A lone phenylalanine sits on the strand that borders this binding site, next to a helix that supplies much of the remaining surface. The target is a TonB C-terminal domain-containing protein from Xanthomonadaceae, and the binder is a nanobody. All structures and outcomes here are computed, so treat them as plausible predictions that no measurement has confirmed.

Target sequence: MGFDQAKTLADENEASLSKETKSRLLQAQGNALGSAMTTCGRPGMDLSAFSVVFSLNADGSVAESWRKGETPLAQCVHQAISAYGLAGQWPTPFYTSIELSFNKP

Starting nanobody: QVQLQESGGGLVQPGGSLRLSCAASGFNIGDSILSWVRQAPGEGREWVSVIDGERDSKYYVDSVKGRFTIARDNVKNTLYLLMDSLKSDDTAVYYCAKMTRESGKWSILYWGQGTQVTVSS

This is the structural model for those sequences.
């Protein structure tokens, strides 16, 4: 399965969530990003946008993952979130994506 | 309209302390993911600390662990960075930033103007 297929599954899975579960998903994603950025967000990193897709086990540990973006930051964040997980109680199999960009004034 | 305004920077001797403030308007900091990001002269940005509004989870870059504390006051809608045991390497402009999910993606759209911290004898 390639990135585009996984992303399509993630969009479908996220669209099917209740309001409450979607709120918990976004919170788990934010936690993972907060941890990843303090690990990976070093001076000199290329801040180009990237995307990652995760398939999750029921407890939020990562079963499989895909990335679109080849910068060192993209690779670091991908690995960090894969290790951190998206803690919660999720349908299985559950696909979700994190797209990240850094806008400046 | 989301706005972030930093203050509390200044000149301080090594070993000294400062408290930075980030006054927020247009959103509630209590349910937001907020960061302190610093930029030293001639360098790129470094994420210093992140706080998750709902869980109050706190993250720090290794170089500041044990010295810096991120905190918030939901009544004043203000984020803080309490900095102790300051070193010359902490000299930088410090920015407050908000992580936002819009149109299906996470982005850092909102930054303050920054506050200068200078640590020198």
């Amino acid at each position: 399965m390639g990135f585009d297929q996984a992303k399509t599954l993630a969009d479908e899975n996220e669209a099917s969530l209740s309001k409450e579960t979607k709120s918990r998903l976004l919170q788990a994603q934010g936690n993972a990003l907060g941890s990843a950025m303090t690990t990976c967000g070093r001076p000199g990193m290329d801040l180009s946008a990237f995307s990652v897709v995760f398939s999750l086990n029921a407890d939020g540990s990562v079963a499989e993952s895909w990335r679109k973006g080849e910068t060192p930051l993209a690779q670091c964040v991908h690995q960090a979130i894969s290790a951190y997980g998206l803690a919660g109680q999720w349908p299985t199999p559950f696909y979700t994506s994190i797209e990240l960009s850094f806008n400046k004034p | 309209q989301v706005q972030l305004q930093e203050s509390g920077g200044g000149l301080v001797q090594p070993g000294g302390s400062l408290r930075l403030s980030c006054a927020a308007s247009g959103f509630n900091i209590g349910d937001s993911i907020l960061s302190w990001v610093r930029q030293a002269p001639g360098e790129g940005r470094e994420w210093v600390s992140v706080i998750d509004g709902e869980r109050d989870s706190k993250y720090y870059v290794d170089s500041v662990k044990g010295r810096f504390t991120i905190a918030r006051d939901n009544v004043k809608n203000t984020l803080y960075l309490l900095m102790d045991s300051l070193k010359s390497d902490d000299t930088a402009v410090y920015y407050c930033a908000k992580m936002t999910r819009e149109s299906g993606k996470w982005s850092i759209l909102y930054w303050g103007q920054g506050t200068q911290v200078t640590v020198s004898s």

Numbering runs sequentially along each chain, with no antibody scheme. At the start, the nanobody's CDR2 lies against the helix, while CDR3 pairs backbone to backbone with the strand carrying target Phe102.

Step 1 mutates Asp52 to His in CDR2 and gives a far better predicted binder. The aspartate hydrogen bonds to target Asn31. The histidine still rests against Asn31, but also covers target Gly30 and bonds to the backbone of Gln27. A likely explanation is that this patch of helix prefers a neutral hydrogen bond donor to a carboxylate, which is costly to bury. This design becomes the current lead.

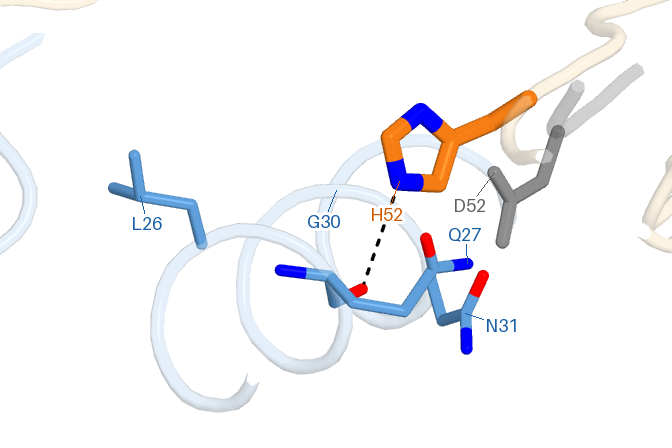
Asp52 (gray) to His (orange), with target Leu26, Gln27, Gly30 and Asn31 in blue. These views use one predicted model apiece and draw its polar contacts as dashes; some don't hold up in repeat predictions, and the text doesn't count them.

Step 2 changes Gly53 to Glu and Leu109 to Phe, and the result is a far poorer predicted binder. In CDR3, Phe109 leans on target Asn103, which the leucine only grazes. Position 53 in CDR2 has no lasting target contact either way. The contacts don't explain the drop, and both mutations are discarded.

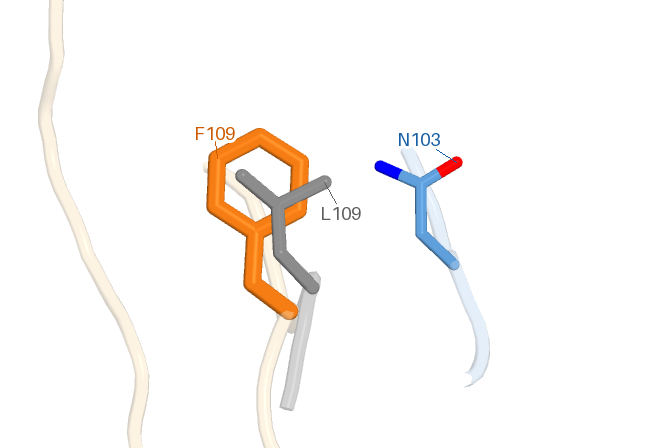
Leu109 to Phe, beside target Asn103.

Step 3 combines His52 to Asn, Gly104 to Ser and Ile108 to Val, making a better predicted binder. Asn52 keeps the contacts with target Gln27 and Gly30 and adds a hydrogen bond to Asn31, as suits an amide that can both donate and accept. In CDR3, Ser104 turns a faint touch on target Glu99 into a backbone hydrogen bond, while Val108 holds the strand as isoleucine does. The credit can't be divided, and all three enter the current lead.

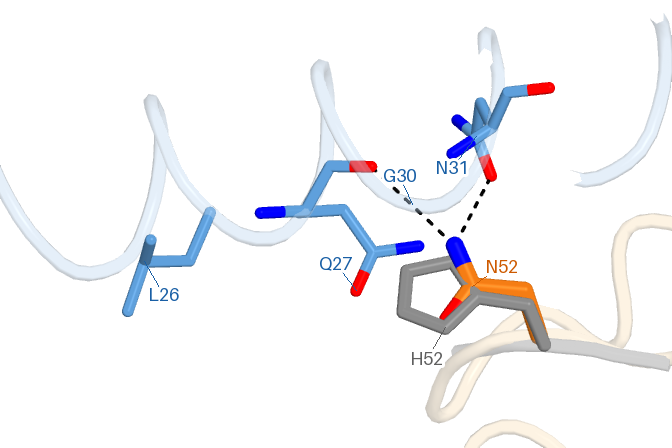
His52 to Asn, with target Leu26, Gln27, Gly30 and Asn31.

Step 4, Tyr59 to Phe with Leu109 to Asp, yields a better predicted binder. Removing the hydroxyl in CDR2 costs hydrogen bonds to target Asn31 and Tyr84, but the ring still lies across both, along with Gly34, Ser35 and Thr38. Asp109 meets target Asn103 as leucine does, and a polar side chain may suit that neighbor better. Neither mutation is isolated, and both are carried forward.

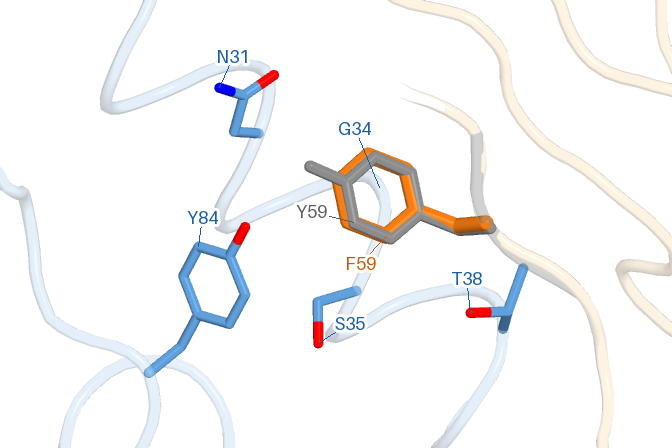
Tyr59 to Phe, with target Asn31, Gly34, Ser35, Thr38 and Tyr84.

Step 5 takes Ser57 to Asn and Arg101 to Ile, leaving predicted binding about the same. Asn57 in CDR2 preserves serine's hydrogen bond to target Asn31. Ile101 in CDR3 gives up the salt bridge to target Glu14 but stays against Leu26, hinting that the charge pair is dispensable. The current lead stands.

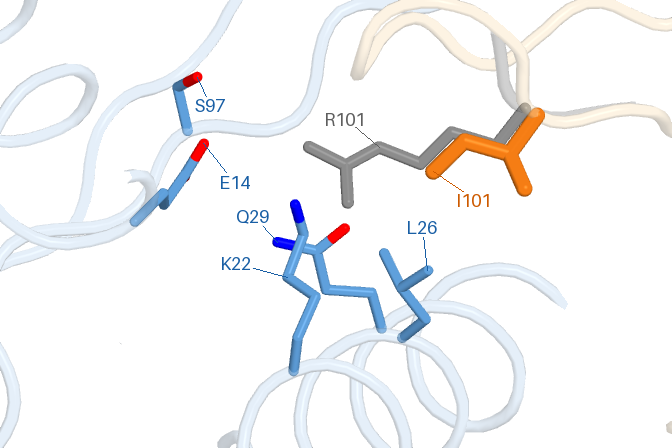
Arg101 to Ile, near target Glu14, Lys22 and Leu26.

Step 6 brings Phe59 to Gln, Ser104 to Ile and Asp109 to Gly, and this is a poorer predicted binder. Gln59 loses the ring's contacts with target Asn31 and Tyr84. Ile104 touches target Glu99 without hydrogen bonding, and Gly109 hardly reaches target Asn103. Any of these losses could matter, and none of the mutations is kept.

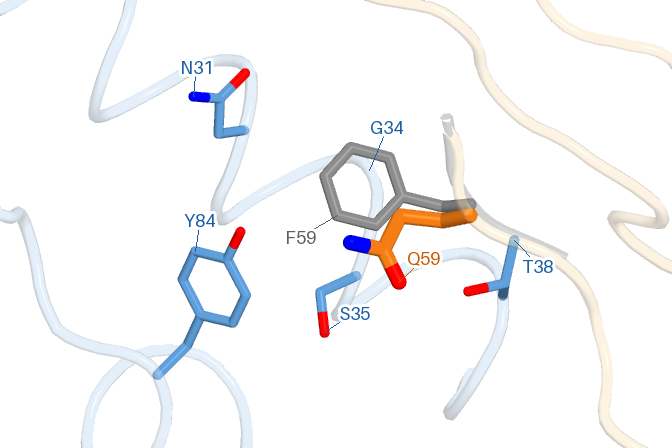
Phe59 to Gln, with target Asn31, Gly34, Ser35, Thr38 and Tyr84.

Step 7 makes Gly53 to Ala, Glu54 to Gly and Phe59 to Tyr, for a comparable predicted binder. The Ala53 backbone bonds to target Gln27, which position 54 only brushes before and after. Tyr59 restores the hydrogen bonds to target Asn31 and Tyr84. Such bonds may simply replace ones made with water, and the current lead is unchanged.

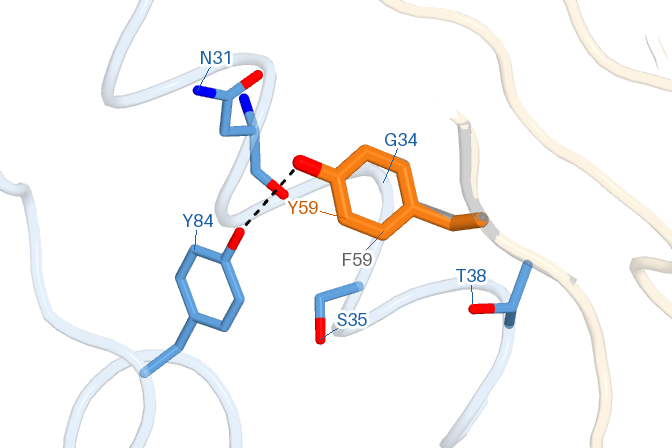
Phe59 to Tyr, facing target Asn31, Gly34, Ser35, Thr38 and Tyr84.

Step 8 pairs Arg101 to Leu with Val108 to Tyr, and predicted binding holds level. Leu101 retains target Leu26 and drops the Glu14 salt bridge. Despite its bulk, Tyr108 keeps the backbone bonds to target Ser101 and Asn103 and the contact with Phe102. Pairing through the main chain probably explains that tolerance. Neither mutation is adopted.

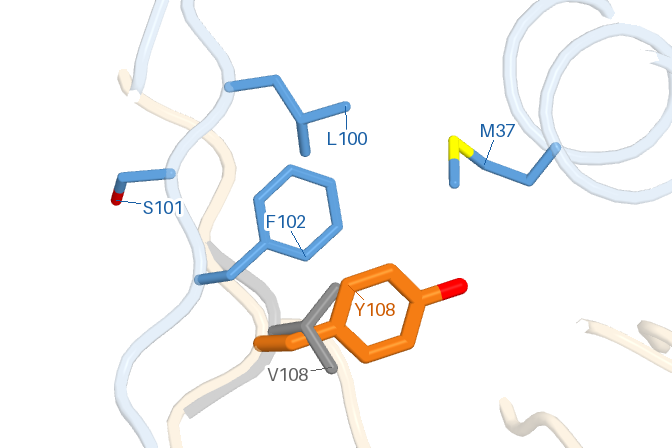
Val108 to Tyr, with target Met37, Leu100, Ser101 and Phe102.

Step 9 changes Val50 to Pro, Ser57 to Asp and Arg101 to Tyr, giving neither a better nor a poorer predicted binder. Pro50 extends its CDR2 contact from target Gly34 to Thr38, and Asp57 bonds to target Gln27 as well as Asn31. Tyr101 lies against target Lys22 and Leu26. Perhaps offsetting these gains, the salt bridge goes, binder Phe59 leaves target Thr38, and binder Ser104 releases target Glu99. The current lead stays.

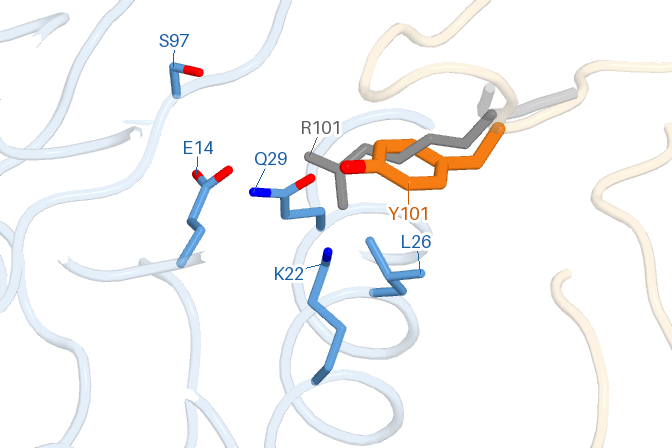
Arg101 to Tyr, near target Glu14, Lys22 and Leu26.

Step 10, Phe59 to Tyr with Arg101 to Ile, is an equivalent predicted binder. Tyr59 adds hydrogen bonds to target Tyr84 and the Asn31 backbone, while Ile101 keeps target Leu26 and loses Glu14. Either both changes are minor or they cancel, and they are set aside.

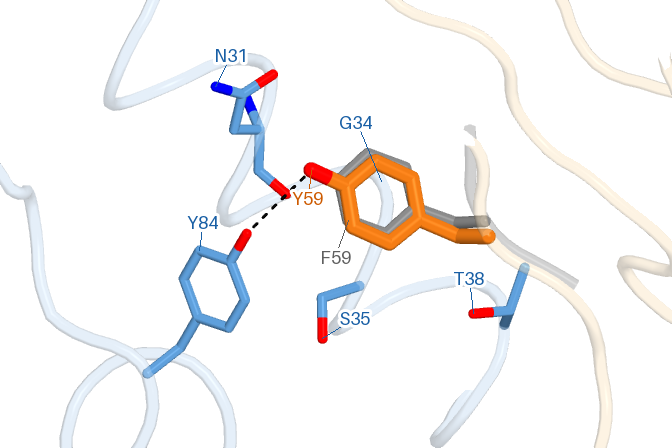
Phe59 to Tyr, among target Asn31, Gly34, Ser35, Thr38 and Tyr84.

Step 11 tests Ser57 to Asn alone, with no real change in predicted binding. Both side chains hydrogen bond to target Asn31, and the asparagine's extra packing there seems to add little. Serine remains.

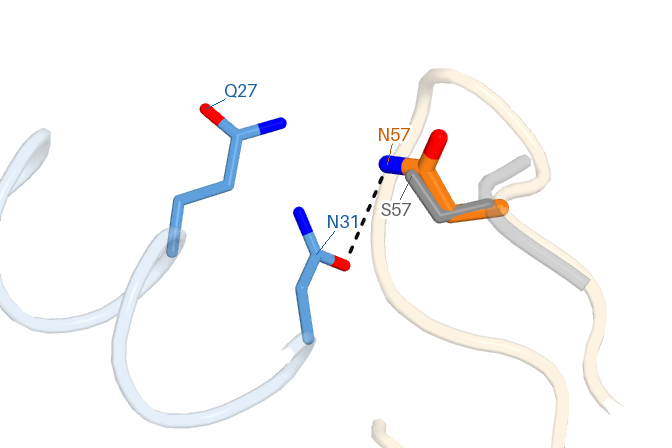
Ser57 to Asn, beside target Gln27 and Asn31.

Step 12 mutates Ile33 to Leu and Glu54 to Gly, producing a similar predicted binder. In CDR1, the leucine keeps isoleucine's contact with target Gly30 and also reaches the target's own Leu33. Position 54 still only skims target Gln27, though binder Gly53 gains a backbone bond to it. The mutations are not retained.

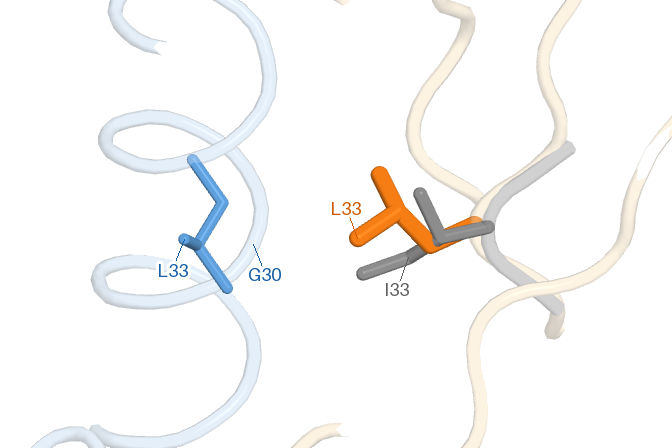
Binder Ile33 to Leu, with target Gly30 and Leu33.

Step 13 makes Val50 to His and Val108 to His, and the design is a far poorer predicted binder. Valine 50 rests on target Gly34, whereas His50 also reaches target Leu33 and the Gly30 backbone. His108 holds target Ser101 and Phe102 but loses the backbone bond to Asn103. Elsewhere, binder Trp47 leaves target Gly41 and picks up Thr38, and binder Ile33 leaves target Gly30. A bulky residue at 50 may be shifting the nanobody along the helix, but His108 could share the blame. Both are rejected.

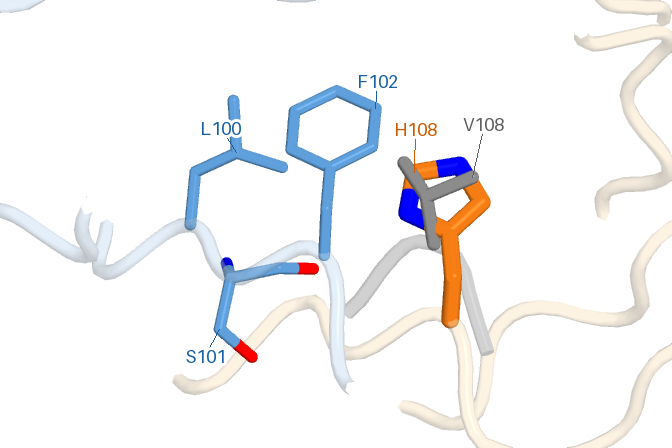
Val108 to His, with target Leu100, Ser101 and Phe102.

Step 14 combines Ser104 to Tyr, Ser107 to His and Val108 to Asn, and predicted binding matches the current lead. Tyr104 bonds to target Glu99 through the backbone and spreads over Glu14, Lys22, Leu25, Leu26 and Gln29. His107 bonds to target Ser101, which serine scarcely touches, and Asn108 preserves the strand pairing. The wider CDR3 footprint brings no evident benefit and is not carried forward.

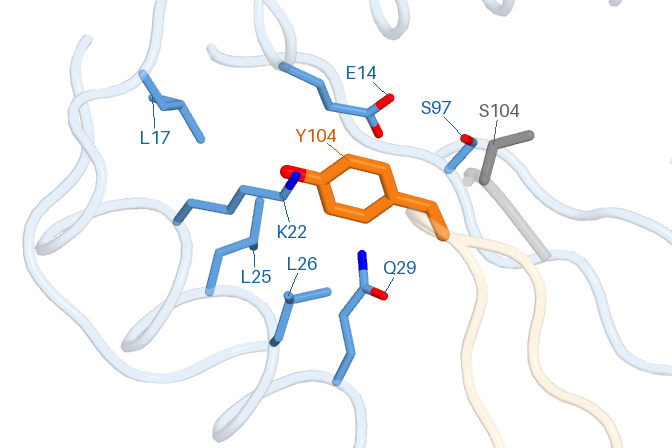
Ser104 to Tyr, near target Glu14, Lys22, Leu25, Leu26 and Gln29.

Step 15, Phe59 to Tyr with Ser107 to Thr, gives about as good a predicted binder. The tyrosine adds hydrogen bonds to target Asn31 and Tyr84 to the existing ring contacts, and Thr107 turns a glancing contact with target Ser101 into a hydrogen bond. The current lead is kept.

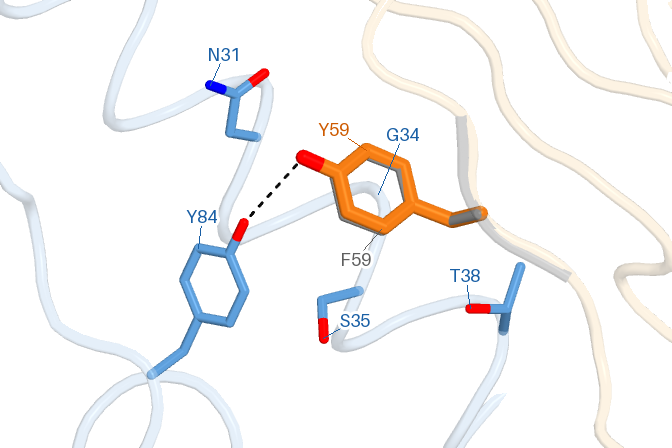
Phe59 to Tyr, alongside target Asn31, Gly34, Ser35, Thr38 and Tyr84.

Step 16 takes Glu54 to Gly and Phe59 to Tyr, and predicted binding is essentially unchanged. Gly54 gives up a marginal contact with target Gln27 as binder Gly53 gains a backbone bond there. Tyr59 again bonds to target Asn31 and Tyr84. Neither is kept. Every return to tyrosine comes out level, which suggests that Asp109 contributes to the gain in step 4, although it is never tested alone.

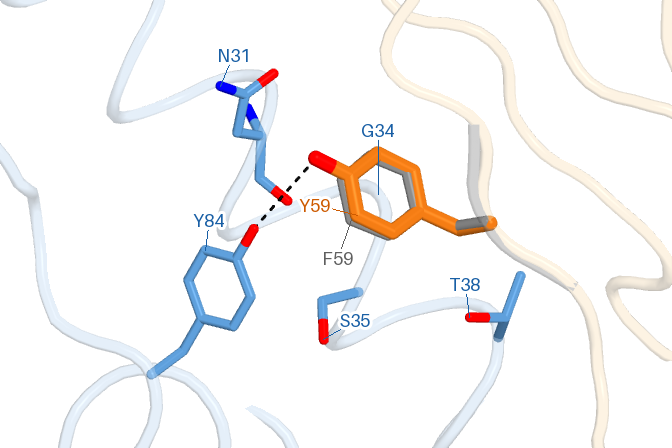
Phe59 to Tyr, shown with target Asn31, Gly34, Ser35, Thr38 and Tyr84.

The best design overall is the one from step 4, a far better predicted binder than the start. It carries Asp52 to Asn, Tyr59 to Phe, Gly104 to Ser, Ile108 to Val and Leu109 to Asp.

Final nanobody: QVQLQESGGGLVQPGGSLRLSCAASGFNIGDSILSWVRQAPGEGREWVSVINGERDSKFYVDSVKGRFTIARDNVKNTLYLLMDSLKSDDTAVYYCAKMTRESSKWSVDYWGQGTQVTVSS

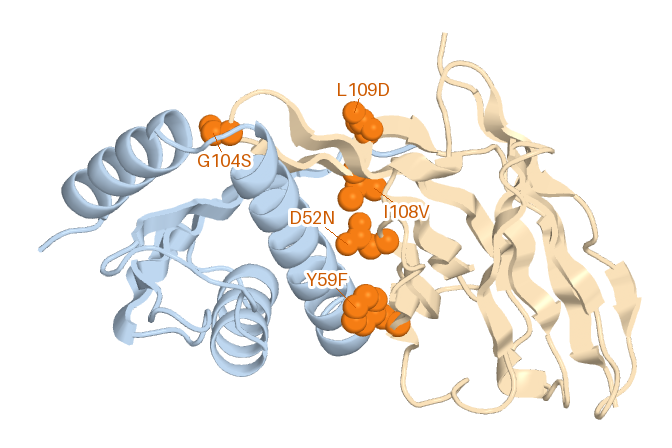
The final complex, with the target pale blue, the binder pale orange and side chains that differ from the start as orange spheres.

Along the target helix, the predictions favor a neutral hydrogen bond donor, Asn or His, at binder position 52, the only place where a single mutation shows a gain. They also favor an aromatic ring at 59, either Phe or Tyr, and probably a compact residue at 50, over target Gly34. Along the strand, they favor keeping the backbone pairing of binder Trp106 and position 108, which accepts Ile, Val, Tyr or Asn. Binder Ser104 and Asp109 belong to improved designs, though their separate roles are uncertain. Framework Trp47, against target Met37, Gly41 and Phe102, looks like another anchor, but neither tryptophan is ever mutated.

Binder position 101 tolerates several side chains that reach target Leu26, with or without a salt bridge, and extra hydrogen bonds at 53, 57 or 107 bring no clear predicted gain. The predictions argue against Asp at 52, and against three combinations: Glu53 with Phe109, histidines at 50 and 108, and Gln59 with Ile104 and Gly109.